# Fitting a helical minibinder to a MarR regulator

A protein surface that mixes lysines and arginines with exposed nonpolar groups poses a double problem: a binder must cover the greasy patches while leaving the charges either solvated or paired. Such a surface was the site here, on a MarR family transcriptional regulator from Leuconostoc.

Target sequence: MPAANCPVQSTIDVVKGKFTVEILQAIHDGHNHYGLMKSHIPSINPRILSTRIKDLEANGIIIREHLPTNPPQIAYHFTDKGLYLLKLIPDIKAWYVRYHG

Starting binder, 92 residues: SEEEAERAIEELFPLVIDAIRHFASAPEDEDDEDELEDAFRLILDDYEYLLRDPKSRRRIKRLVRENARDMSPRYRRLARRFLRLLDRRFDQ

The two are predicted to dock like this:
Amino acid sequence: MPAANCPVQSTIDVVKGKFTVEILQAIHDGHNHYGLMKSHIPSINPRILSTRIKDLEANGIIIREHLPTNPPQIAYHFTDKGLYLLKLIPDIKAWYVRYHG
Amino acid sequence: SEEEAERAIEELFPLVIDAIRHFASAPEDEDDEDELEDAFRLILDDYEYLLRDPKSRRRIKRLVRENARDMSPRYRRLARRFLRLLDRRFDQ
Repeated sequence: MPAANCPVQSTIDVVKGKFTVEILQAIHDGHNHYGLMKSHIPSINPRILSTRIKDLEANGIIIREHLPTNPPQIAYHFTDKGLYLLKLIPDIKAWYVRYHG
Repeated sequence: SEEEAERAIEELFPLVIDAIRHFASAPEDEDDEDELEDAFRLILDDYEYLLRDPKSRRRIKRLVRENARDMSPRYRRLARRFLRLLDRRFDQ
């Protein structure tokens, strides 16, 4: 089976990168721009953080939004696709914890 | 306000320096400088409101120049890349 066309493998490729789940959780919890993500995940380096944000945006998981704050800020929010993906993560974690912890 | 601008500069400066330090400490690779620019762009996006103000831009540029003064040649090159990116984006 060609790995490039498998929907499950394609989904795994989106989330398998180091810190990807932590970034998704950070955005969900309101740490939704570069500086806040970096503070929330202090072990992440700038290369990895920027690469993951770029990949998540390119895959349509998150989008940039100009917030109507004072002063105005740019933040990342989940798309519908991203919110759907986020719902799967707790089940994967629960499976691992049940059989490996 | 000036108080808000100063807090924003205190947040922005360490993010820029952290990025420069990370890339300066890695083995040199042609693609690293483009990847560093990607990180800079994401960082600058967070502070676009601050950086439209020429006074704030001058202040961050001064801080970066002062930080880089006695650093390695590679570190100084990467710091200059930040300064050029800032100029291209905001100082038109």

All structures and binding outcomes here were computed, not measured. Each variant was compared with the parent sequence, meaning the best design up to that point. Mutations always refer to the binder.

## The surface around target P46 and R47

The first variant was H22A/D45N. In helix 1, binder H22 had rested on target N45 and P46; in helix 2, D45 had paired with target R64 and touched I74. This variant was thought to be less able to bind. No reliable complex emerged, so the cost of losing the ring could not be separated from that of losing the charge.

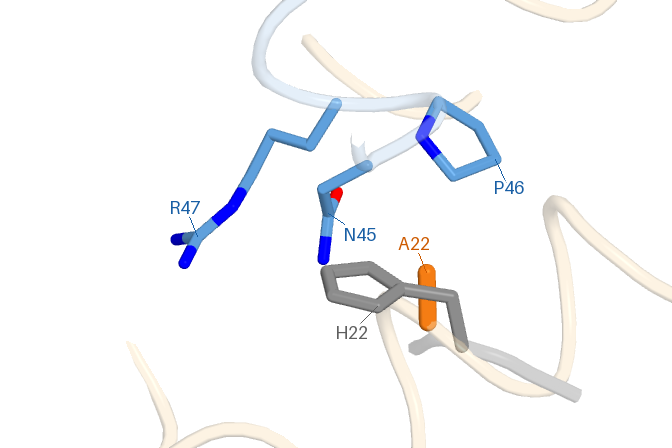
H22A near target N45, P46 and R47, with the old side chain gray, the new one orange and target residues blue. The close-ups each come from a single predicted structure, whose polar contacts are dashed; a bond that most other predictions lack is treated as absent in the text.

D34E/E35D exchanged neighboring acids in helix 2, where D34 had lacked a steady partner and E35 had formed a salt bridge with target R47. Predicted affinity increased, and this became the parent sequence. E34 reached target K54, while D35 kept the bridge and also packed against R47. Each acid's length may have suited its partner better.

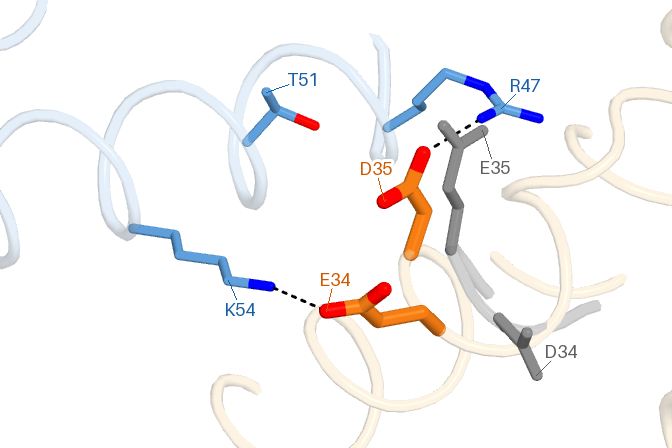
D34E and E35D with target R47, T51 and K54.

D35N/R41Y neutralized that aspartate and replaced a binder arginine lying near the like-charged target R64. The variant was expected to fall short of the parent sequence. N35 still touched target R47 but without a salt bridge, and Y41 found no steady partner. Losing the ion pair plausibly outweighed any relief from repulsion.

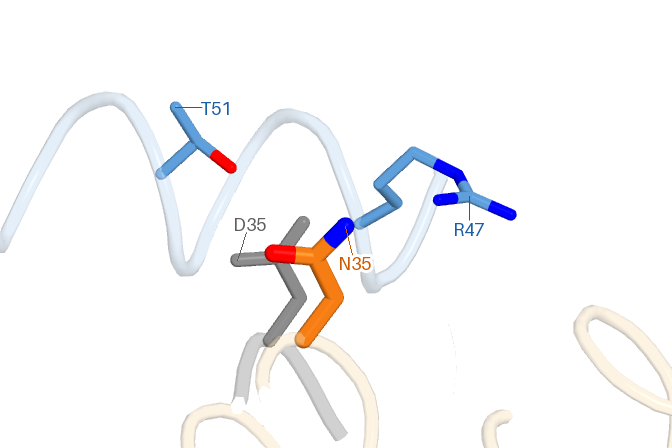
D35N with target R47 and T51.

A39T enlarged a helix 2 residue that had only grazed target P46 and S50. The prediction was a better binder, and the mutation was kept. T39 packed against target Y34 and P46 and hydrogen-bonded to S50. With both a methyl and a hydroxyl, threonine apparently suited this partly polar spot.

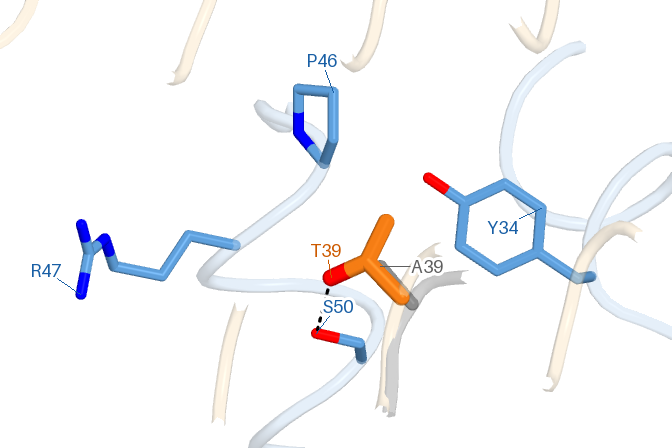
A39T with target Y34, P46, R47 and S50.

## The helix carrying target Y34 and K38

D18M/I43L altered binder D18 in helix 1, which had paired with target K38, and I43 in helix 2, which had leaned on target Y34. The variant was thought to be far less able to bind, and could not be docked with confidence. Methionine could not have preserved the salt bridge, though leucine's different branching may also have mattered.

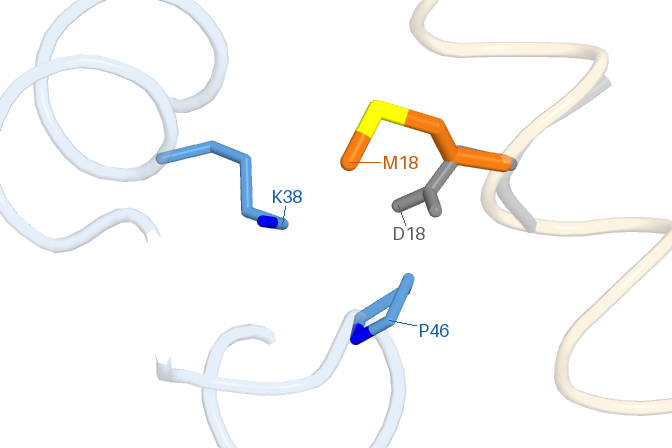
D18M with target K38 and P46.

L15A/M71Q trimmed a helix 1 leucine that had touched target G35 and K38, and changed a loop methionine with no steady target contact. Computed affinity rose, and both mutations were carried forward. Neither new residue engaged the target consistently, and binder D46 stopped packing against target Y34. The contacts did not explain the gain.

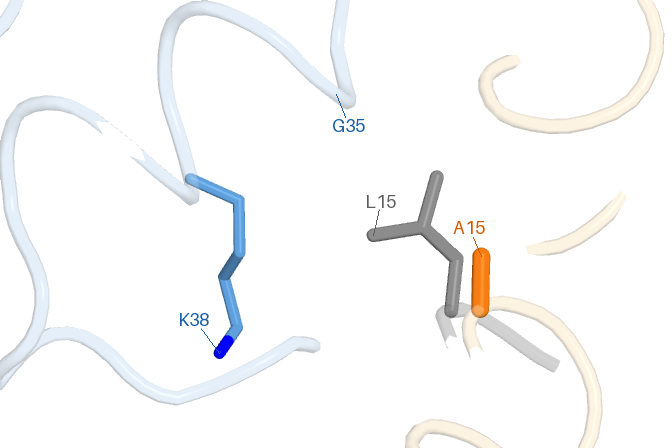
L15A with target G35 and K38.

## The patch between target Y34 and K54

In L42M/K61A, binder L42 had sat against target Y34, S50, I53 and Y76, whereas K61 in helix 3 had no lasting contact. The variant was expected to surpass the parent sequence, and replaced it. M42 traded target Y76 for K54, and binder D35 gained target T51. Flexible methionine may have fitted the patch better, although removing a lysine could also have helped against a basic surface.

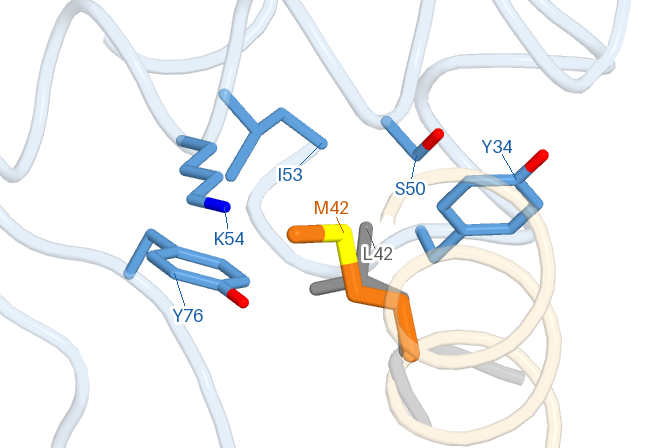
L42M with target Y34, S50, I53, K54 and Y76.

## The acidic rim and its neighbors

H22F/D31V replaced the histidine lying on target N45 and P46 and an aspartate that had brushed target R47. The result was a much worse predicted binder. F22 extended its packing to R47 and V31 made no steady contact, while binder D29 and D32 lost their salt bridges to that arginine. The added packing seemingly could not compensate.

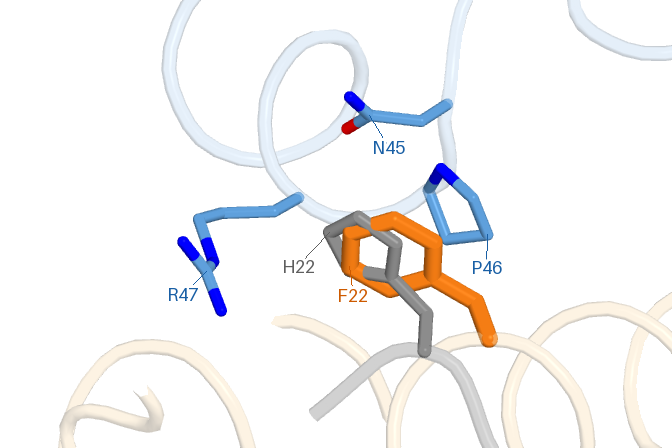
H22F with target N45, P46 and R47.

D35E/D46G lengthened the acid touching target R47 and T51 and removed a helix 2 side chain hydrogen-bonded to the backbone of target G35. The variant was thought to bind far less well. E35 still paired with R47 but left T51, and G46 merely grazed the target. The missing hydrogen bond and glycine's poor helix propensity were both plausible causes.

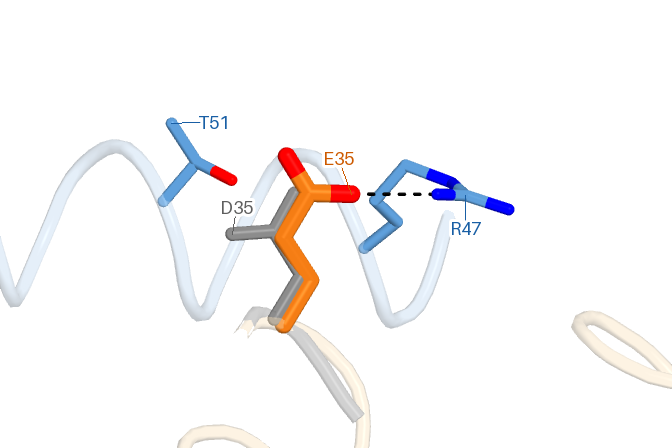
D35E with target R47 and T51.

D18F, on its own, put an aromatic ring in place of the binder's partner for target K38. Predicted affinity dropped sharply. F18 packed against target P46, but the salt bridge was gone, suggesting that charge pairing was worth more here than nonpolar contact.

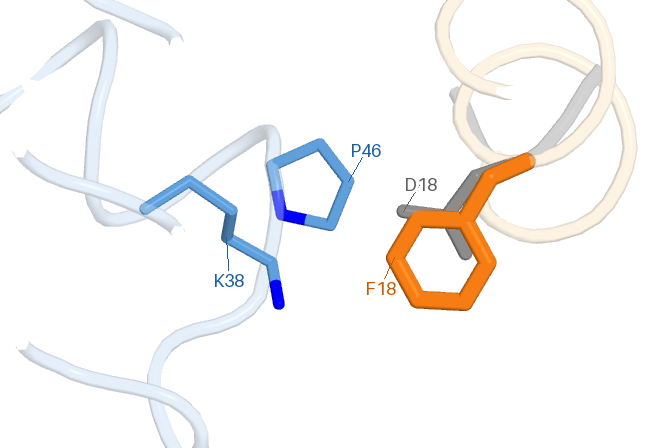
D18F with target K38 and P46.

D18E/D45P changed the binder acids paired with target K38 and R64, the latter acid also touching target I74. The variant was expected to fall far short of the parent sequence, and yielded no trustworthy pose. Proline removed a charge and probably distorted helix 2, so glutamate at position 18 could not be judged separately.

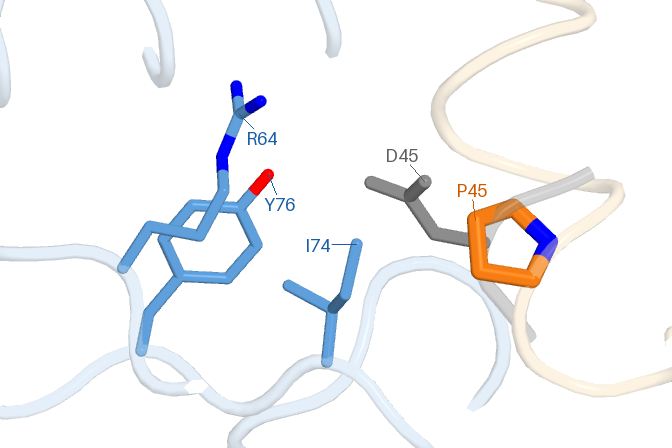
D45P with target R64, I74 and Y76.

H22M/D35L put nonpolar side chains where histidine had met target N45 and P46 and aspartate had met target R47 and T51. The model indicated a far worse binder. M22 kept the histidine's partners, but L35 touched target S50 instead, and binder D29 also lost its bridge to R47. Depriving the arginine of acids likely contributed.

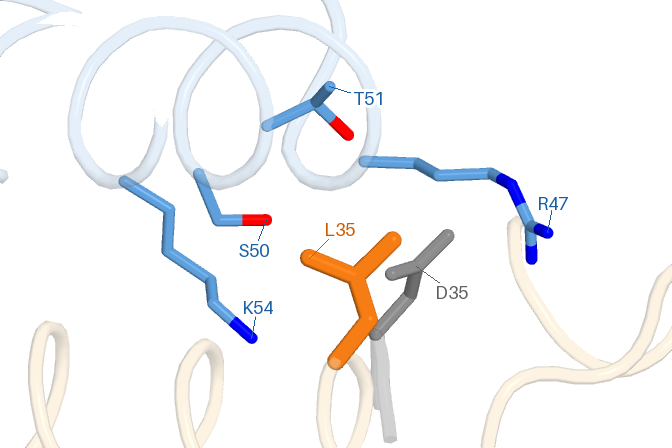
D35L with target R47, S50, T51 and K54.

D18N/E48Y neutralized the partner of target K38 and replaced a helix 2 glutamate that had skimmed target H66 and I74. The variant was thought to be much less able to bind, and its placement was uncertain. Asparagine offered aspartate's shape without its charge, consistent with a need for the salt bridge, but the tyrosine could have shared the blame.

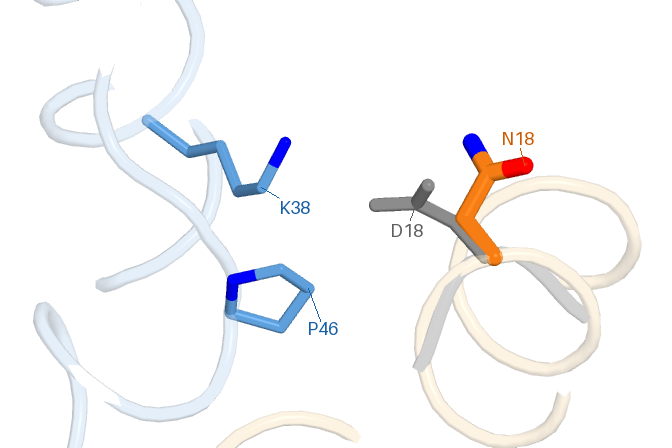
D18N with target K38 and P46, with the variant laid onto the earlier design's pose.

## Close packing along helices 1 and 2

A19I/F23S enlarged a binder alanine that had barely reached target P46 and shrank a phenylalanine that had lain against target R47. Modeled affinity decreased greatly. I19 packed against P46, but S23 hardly met R47. Binder D29, D32 and E34 lost salt bridges while D31 and D35 gained new ones, suggesting that the interface had shifted unfavorably.

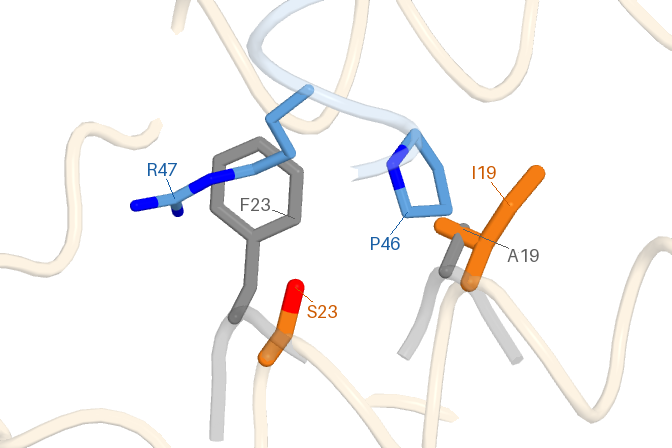
A19I and F23S with target P46 and R47.

D32E/M42W lengthened an acid paired with target R47 and enlarged the residue nestled against target Y34, S50, I53 and K54. The variant was expected to trail the parent sequence by a wide margin. No dependable complex was found. Tryptophan may have been too bulky, though its effect was not isolated.

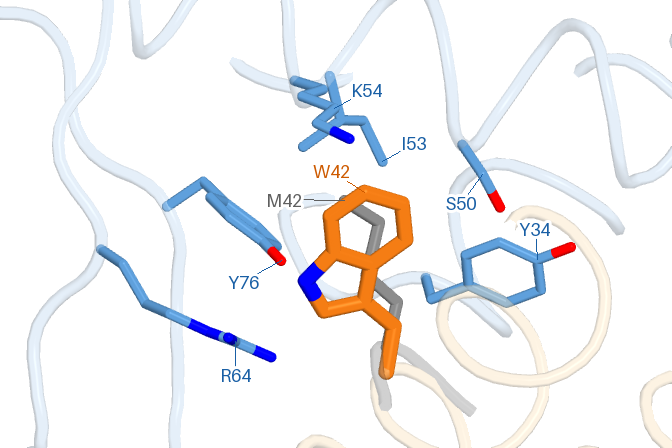
M42W with target Y34, S50, I53, K54, R64 and Y76.

H22F/D35E revisited the histidine on target N45 and P46 and the aspartate on target R47 and T51. The prediction was a worse binder. F22 again reached R47, E35 kept its bridge but lost T51, and binder D29 no longer paired with R47. As in the earlier H22F variant, the ring may have disturbed the acids around that arginine.

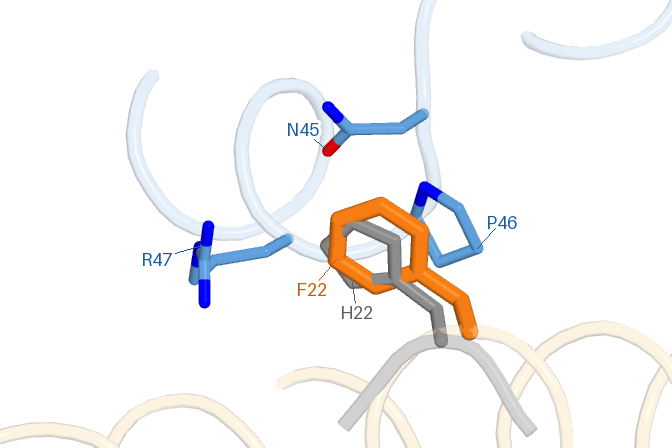
H22F with target N45, P46 and R47.

## The assembled interface

The best design carried L15A/D34E/E35D/A39T/L42M/K61A/M71Q. It was predicted to bind far better than the starting binder, with a confidently modeled interface.

Final sequence: SEEEAERAIEELFPAVIDAIRHFASAPEDEDDEEDLEDTFRMILDDYEYLLRDPKSRRRIARLVRENARDQSPRYRRLARRFLRLLDRRFDQ

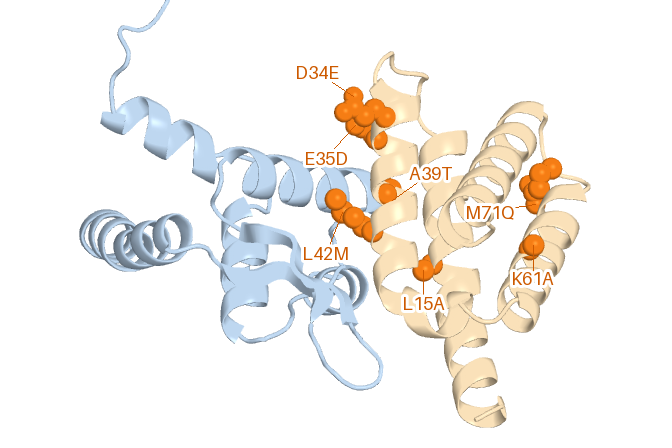
The final complex, with the target pale blue, the binder pale orange and side chains that differ from the start as orange spheres.

The predictions favored acids facing the target's basic residues: binder D18 at target K38; D29, D32 and D35 at R47; E34 and D38 at K54; and D45 at R64. The clearest single-mutation evidence supported D18, along with the small hydroxyl-bearing T39 against target P46 and S50.

Between the charges, the models favored moderately sized nonpolar side chains, with binder M42 on the patch around target Y34 and I53, and I43 beside it. Binder H22 covered target N45 and P46, F23 lay against R47, and D46 hydrogen-bonded to the backbone of target G35.

The predictions argued against trading paired acids for neutral or greasy residues. More tentatively, since these mutations came in pairs, they discouraged replacing H22, shrinking F23, placing tryptophan at position 42, or introducing glycine or proline into helix 2.